Shaping a minibinder for a c-type cytochrome

The target is a c-type cytochrome from Sphingomonas sp., possibly a single domain of the full protein. The binding site consists of a short helical stretch and nearby loops, with many nonpolar side chains.

Target sequence: MRAVPLVAFMLASFTAPALASPDGKTIYARCAACHLPTGTGVPGAFPAFDGDFKRLLANPAGRRYLALVVIHGVSGTLTVDAKTYRGAMPPQQLDDAGVANVLNFIATGFAKAGKTYKPFTPAEVTRIRASGATLNSSAVAALHPLAGGN

Starting binder, 89 residues: SEEREEEKEEMKDEYKQLKKPFRKIKKKYKEYIRKADDPEERREIKRMFRYAKRFFRRMLREERRELREHFDDFDDDDDDDFDDDFDDQ

Computed backbone of the complex, before any changes:
Amino acid sequence: MRAVPLVAFMLASFTAPALASPDGKTIYARCAACHLPTGTGVPGAFPAFDGDFKRLLANPAGRRYLALVVIHGVSGTLTVDAKTYRGAMPPQQLDDAGVANVLNFIATGFAKAGKTYKPFTPAEVTRIRASGATLNSSAVAALHPLAGGN
Amino acid sequence: SEEREEEKEEMKDEYKQLKKPFRKIKKKYKEYIRKADDPEERREIKRMFRYAKRFFRRMLREERRELREHFDDFDDDDDDDFDDDFDDQ
């Protein structure tokens, strides 16, 4: 019986494409429910990804904040690009590669991060998730001004 | 009690605040669909809009259920109009 070669081939097929996480554009389709296909959101309700998001990408605390927003959500009151937002963004049930993929899609597609932009990696997201494992969505909101969010 | 009535008003306000952004979202999606020249782009935008309608419909139905479970006198007539908007396309 040659079932061992067939099982090994199928297992190798599942392990070789560790890219099982969808790409960032595919994941963003659910984010577009609130942030729109253009990433412009709705002023006062759902933030755009142009000014504040780009500034947060520029430093480690900002990158940590952005990843934790996707992982744990954010709730309460935020000031984003001089506008006040009240409410909640729900956590997204994404693995670390998925979180990296969607953040990279937003960074390059809407925030206009330049060619010096350092993409998120699954490893960075793993470390961030571990560092914020006990934070709830309101605690994530408190990180925004500390990371230089405005 | 006064505390109970204050909680009820807060929950009603949160519910109403969810409806306003969705009306703006719906208006934007209808505009994007109307203006899309490329048929594949239009299909993609329609797909995103279907997902957005299901997402908001579920979220509002859950909030409406919470209000009805906490307050017997909650009036939800406005929700029928909102659900009809979701059934079109």
């Amino acid at each position: 019986m040659r079932a061992v070669p067939l099982v090994a081939f199928m297992l190798a097929s599942f392990t070789a494409p560790a890219l099982a996480s969808p790409d960032g554009k595919t994941i963003y389709a659910r984010c577009a429910a609130c942030h729109l296909p253009t990433g412009t959101g709705v002023p006062g309700a759902f933030p755009a990804f142009d000014g504040d998001f780009k500034r947060l990408l520029a430093n480690p605390a900002g990158r940590r904040y952005l990843a934790l927003v996707v992982i744990h959500g954010v709730s309460g009151t935020l000031t984003v690009d001089a506008k006040t937002y009240r409410g909640a963004m729900p956590p997204q049930q994404l693995d670390d590669a998925g979180v990296a993929n969607v953040l990279n899609f937003i960074a390059t597609g809407f925030a206009k991060a330049g060619k010096t932009y350092k993409p998120f990696t699954p490893a960075e997201v793993t470390r961030i998730r571990a560092s914020g494992a006990t934070l709830n969505s309101s605690a994530v909101a408190a990180l925004h001004p500390l990371a230089g969010g405005n | 009690s006064e505390e109970r009535e204050e909680e009820k008003e807060e929950m009603k306000d949160e519910y109403k605040q969810l409806k306003k952004p969705f009306r703006k979202i719906k208006k934007k999606y209808k505009e994007y669909i109307r203006k899309a020249d490329d048929p594949e782009e239009r299909r993609e935008i329609k797909r995103m809009f279907r997902y957005a309608k299901r997402f908001f419909r579920r979220m509002l139905r859950e909030e409406r259920r919470e209000l009805r479970e906490h307050f017997d006198d909650f009036d939800d007539d406005d929700d029928d109009d909102f659900d009809d908007d979701f059934d079109d396309q």

The binder's first helix lies mainly against the loops, including target L36, P37, V42 and F46, while its second helix covers the helical stretch from target A29 to C34. All structures and outcomes here come from computation, not from laboratory measurement. Each mutant is made from, and compared with, the best design so far, called the working design. Mutations are always in the binder.

Q: What does I to M at position 25, in the first helix, do?

A: Computed binding goes down sharply. Binder I25 nestles among target C34, L36, V42 and F46, whereas the mutant cannot be placed reliably. The longer, more flexible methionine may fit this nonpolar patch poorly.

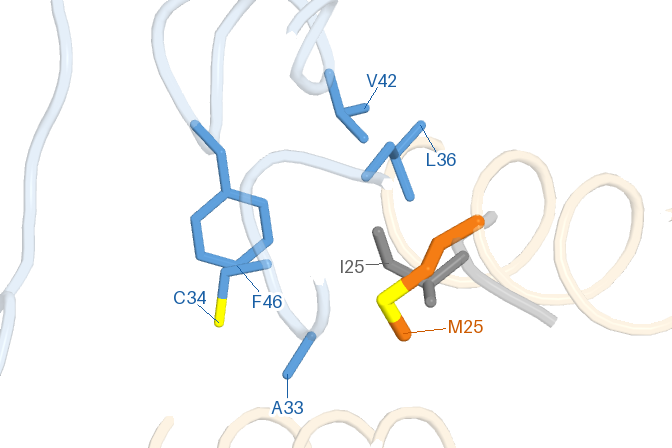
I to M at position 25, with the old side chain gray, the new one orange, and target C34, L36, V42 and F46 blue. The close-ups each come from a single predicted structure, whose polar contacts are dashed; the text goes by what most predictions agree on, which may be fewer bonds.

Q: How does F to Y at position 55, in the second helix, fare?

A: The mutant is less likely to bind, by the model. Binder F55 only grazes target A33, C34 and P90, and with tyrosine the binding arrangement is uncertain. Such light contacts do not readily explain the loss.

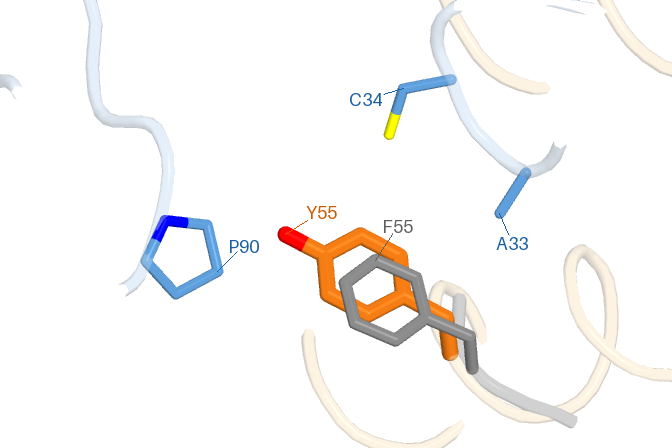
F to Y at position 55, beside target A33, C34 and P90.

Q: What about F to Y at position 56, next door?

A: Computed binding goes down. Binder F56 rests against target C34 and F46, and the mutant has no dependable placement. There may be too little room for the hydroxyl added at the ring's tip.

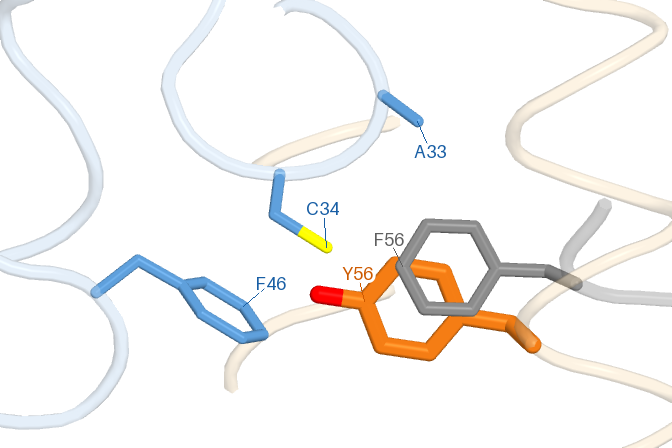
F to Y at position 56, with target A33, C34 and F46.

Q: What follows from E to M at position 44, in the second helix?

A: By the model, binding becomes less likely. Binder E44 forms a salt bridge with target K25, which uncharged methionine cannot make. That loss is a plausible cause, though the mutant's own contacts are unresolved.

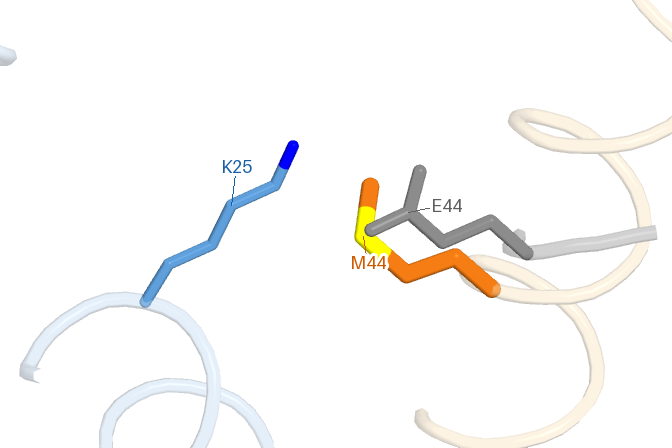
E to M at position 44, near target K25.

Q: How does A to E at position 52, in the second helix, turn out?

A: The mutant is far less likely to bind, by the model. Binder A52 sits against target A33, and no convincing complex emerges with glutamate. A spot where two alanines meet probably lacks space for a long, charged side chain.

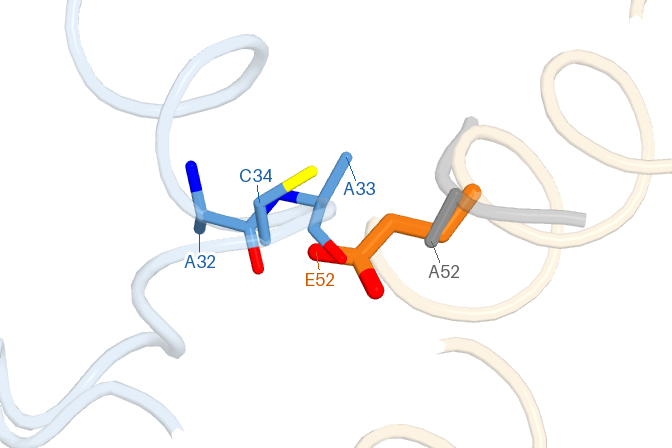
A to E at position 52, laid onto the working design's pose, with target A32, A33 and C34.

Q: What happens with I to V at position 25?

A: Computed binding stays about level, and the working design keeps isoleucine. Of the four-sided nest formed by target C34, L36, V42 and F46, the shorter valine holds on to L36 alone. Both side chains branch at the beta carbon, so that shape may matter more than reaching every neighbour.

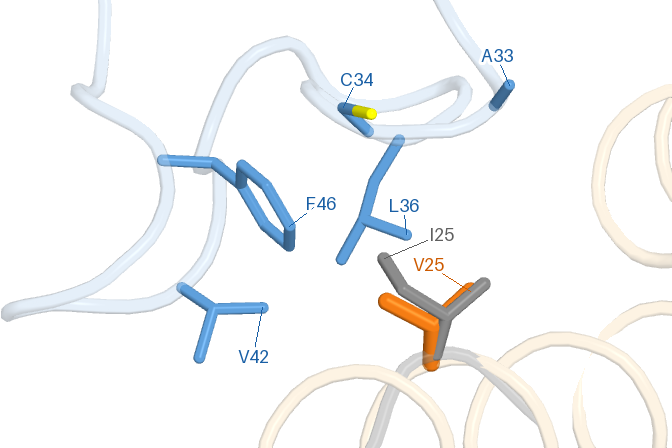
I to V at position 25, among target C34, L36, V42 and F46.

Q: And I to L at position 25?

A: Computed binding goes down. Isoleucine's fit against target C34, L36, V42 and F46 gives way to an uncertain placement. Leucine is the same size but, like methionine, lacks the beta branch, which supports a preference for that shape.

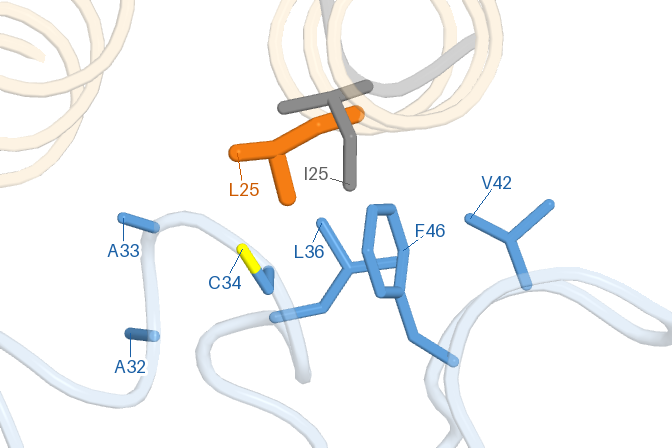
I to L at position 25, overlaid on the working design's pose, with target C34, L36, V42 and F46.

Q: What does Y to K at position 32, in the first helix, do?

A: Binding becomes much less likely, by the model. Binder Y32 lies across target L36, P37 and T38 and hydrogen bonds to T38, while the mutant finds no clear position. Lysine presumably cannot replace a broad ring that supplies both packing and a well-placed hydroxyl.

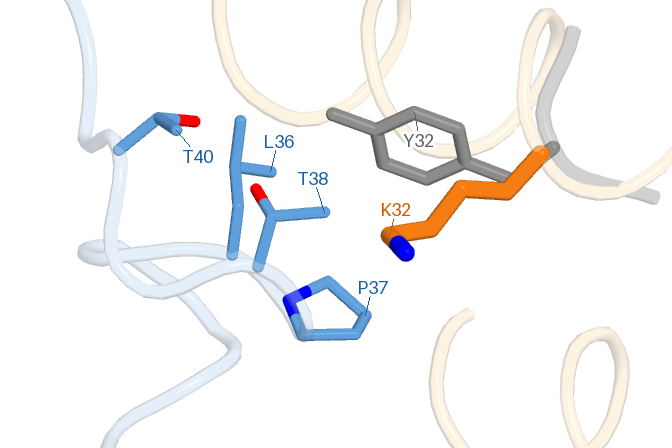
Y to K at position 32, laid onto the working design's pose, with target L36, P37, T38 and T40.

Q: What comes of pairing I to L at position 25 with E to Q at position 44?

A: Computed binding goes down. The pair alters the side chain facing target C34, L36, V42 and F46 and removes the charge that pairs with target K25, leaving no trustworthy complex. Leucine alone already lowers predicted binding, so glutamine's share is unknown.

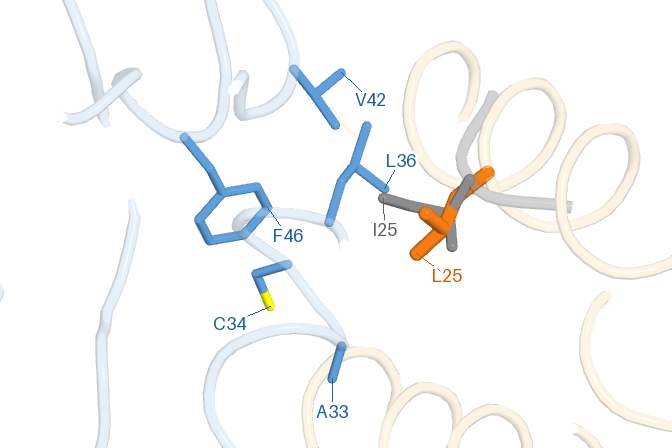
I to L at position 25 in the double mutant, with target C34, L36, V42 and F46.

Q: How does K to Y at position 28, in the first helix, fare?

A: Computed binding goes down steeply. Binder K28 leans on target L36, probably through the nonpolar part of its side chain. The mutant's placement is unclear, but a rigid ring may be too bulky where slender lysine fits.

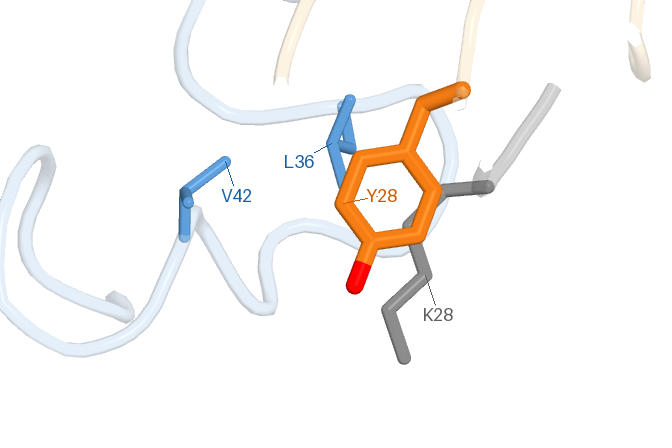
K to Y at position 28, near target L36 and V42.

Q: What is the effect of A to T at position 52?

A: By the model, this mutant is far less likely to bind. Alanine's contact with target A33 is replaced by no reliable arrangement. Since small, neutral threonine is costly just as glutamate is, crowding seems a better explanation than charge.

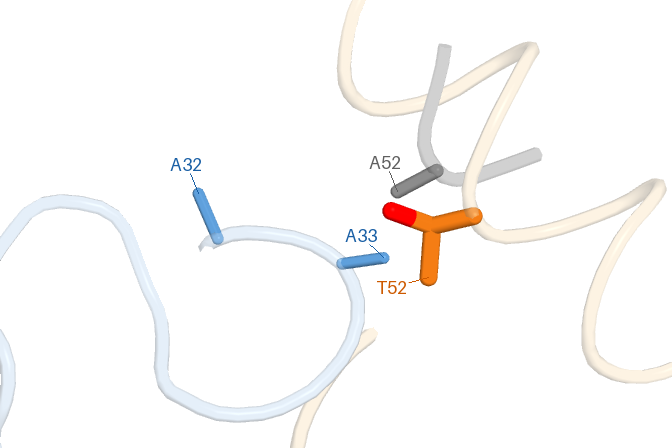
A to T at position 52, beside target A32 and A33.

Q: What about K to A at position 28?

A: Computed binding goes down. Alanine is probably too short to reach target L36 as lysine does, although the mutant's contacts cannot be established. Together with the tyrosine result, this suggests a need for length without bulk.

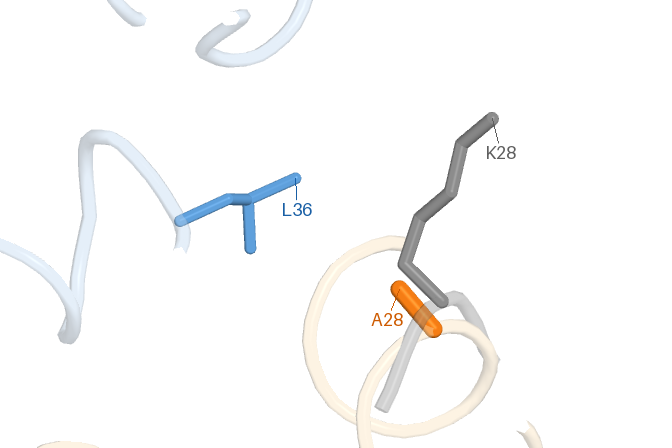
K to A at position 28, with target L36.

Q: What does P to R at position 21, in the first helix, do?

A: Computed binding goes up, and this mutant becomes the working design. Arginine touches target A45 and F46 just as proline does, while binder I25 loses contact with target V42. These contacts do not explain the gain. Arginine may help by restoring the backbone hydrogen bond donor that proline denies a helix, or through its longer reach.

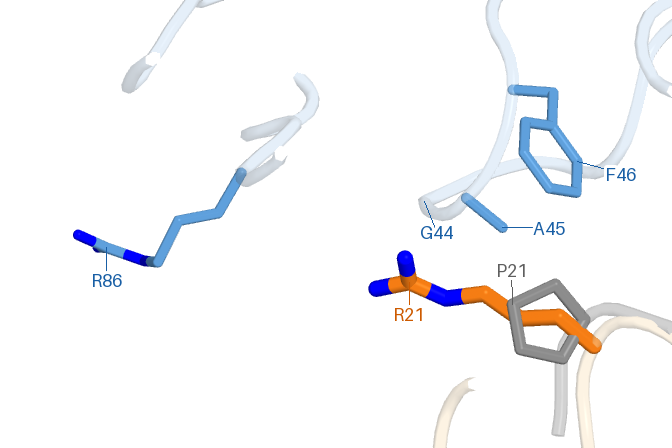
P to R at position 21, with target G44, A45, F46 and R86.

Q: How does Y to W at position 29, in the first helix, turn out?

A: The mutant is much less likely to bind, by the model. Binder Y29 hydrogen bonds to the backbone of target A32 and presses against target L36 and P37. No credible complex is found with tryptophan, whose larger ring lacks the hydroxyl and may spoil both interactions.

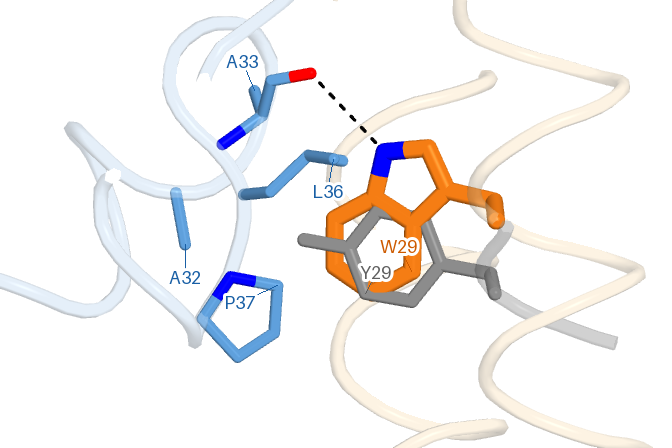
Y to W at position 29, with target A32, A33, L36 and P37.

Q: What does I to L at position 25 do with binder R21 in place?

A: Computed binding goes down sharply. Binder I25 now touches target C34, L36 and F46, and the leucine version again cannot be positioned with confidence. The apparent preference for beta branching persists.

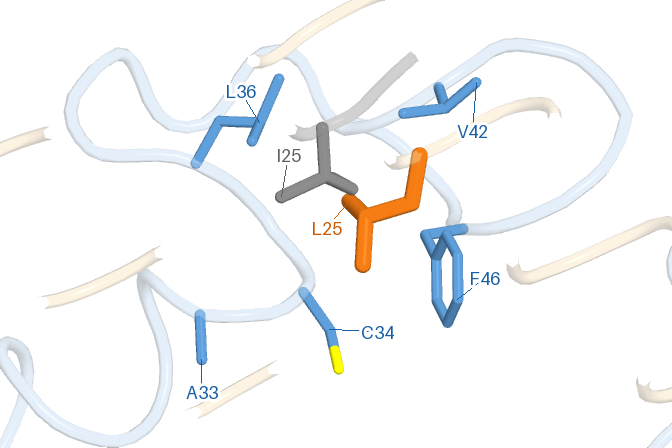
I to L at position 25, among target A33, C34, L36, V42 and F46.

Q: What follows from Y to P at position 51, in the second helix?

A: Binding is far less likely, by the model. Binder Y51 rests on target R30 and A33, whereas proline makes no lasting contact. Binder Y29 and Y32 also lose target P37, and Y32 loses its hydrogen bond to target T38.

A new salt bridge from binder D13 to target R86, and hydrogen bonds from binder R21 to the backbone of target A45 and A88, do not compensate. Proline may distort the helix and shift the whole binder.

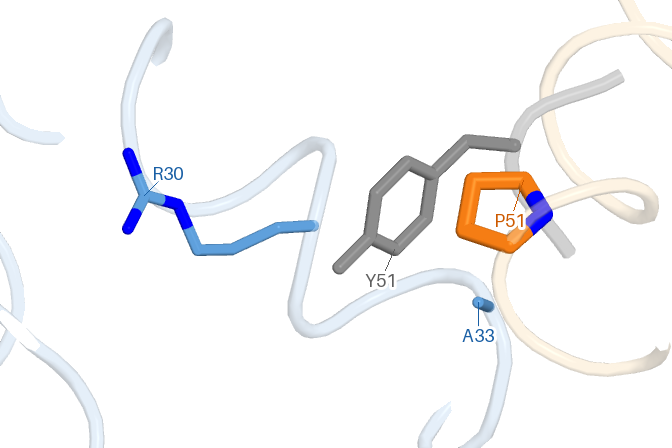
Y to P at position 51, near target R30 and A33.

Q: What happens with I to L at position 45, in the second helix?

A: The mutant is more likely to bind, by the model, so L45 joins R21 in the working design. Isoleucine has no consistent contact here, but leucine reaches target P37. Branching farther from the backbone probably brings its nonpolar tip against the proline ring.

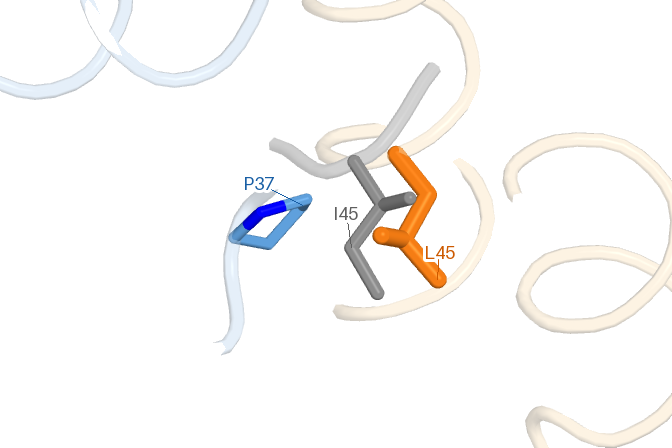
I to L at position 45, beside target P37.

Q: What comes of pairing F to H at position 56 with D to L at position 79, in the third helix?

A: Computed binding goes up, and both mutations are kept. Binder H56 retains phenylalanine's contact with target F46, gives up target C34 and hydrogen bonds to the backbone of target A33. Binder I25 regains target V42, and binder F55 settles onto target A33.

Histidine's compact ring may place a polar group where the longer tyrosine cannot. Position 79 has no persistent target contact before or after, but neither mutation is tested alone, so the credit cannot be assigned.

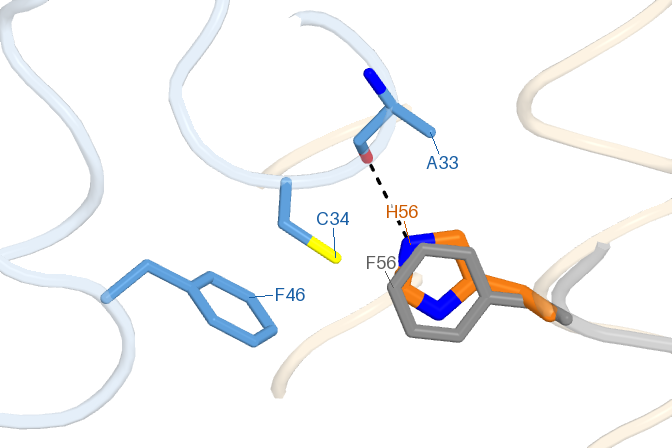
F to H at position 56, with target A33, C34 and F46.

The best design overall carries R21, L45, H56 and L79. By the model, it is far more likely to bind than the starting binder, and its interface is predicted with confidence.

Final sequence: SEEREEEKEEMKDEYKQLKKRFRKIKKKYKEYIRKADDPEERRELKRMFRYAKRFHRRMLREERRELREHFDDFDDDDLDDFDDDFDDQ

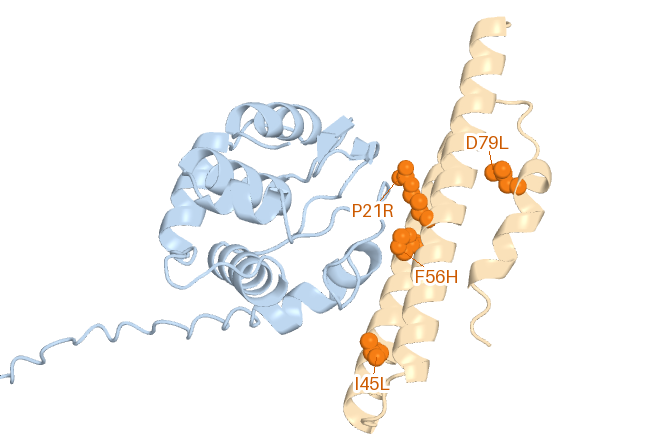
The final complex, with the target pale blue, the binder pale orange and side chains that differ from the start as orange spheres.

On the binder's first helix, the predictions favor beta-branched isoleucine or valine at position 25 and a long, slender lysine at 28, both against target L36. They favor tyrosines at 29 and 32, which cover target L36 and P37 while making hydrogen bonds. Arginine is preferred to proline at 21, where it meets target A45 and F46 and, in the final complex, hydrogen bonds to the backbone of target R86.

On the second helix, they favor leucine at 45 beside target P37, which the untested binder M48 also touches. Around target A33 they favor tyrosine at 51, a tiny alanine at 52, phenylalanine at 55 and, at least alongside binder L79, histidine at 56. Glutamate is preferred to methionine at 44, although its salt bridge is absent from the final interface.

The predictions argue against methionine or leucine at 25, tyrosine or alanine at 28, tryptophan at 29, lysine at 32, proline at 51, larger side chains at 52, and tyrosine at 55 or 56.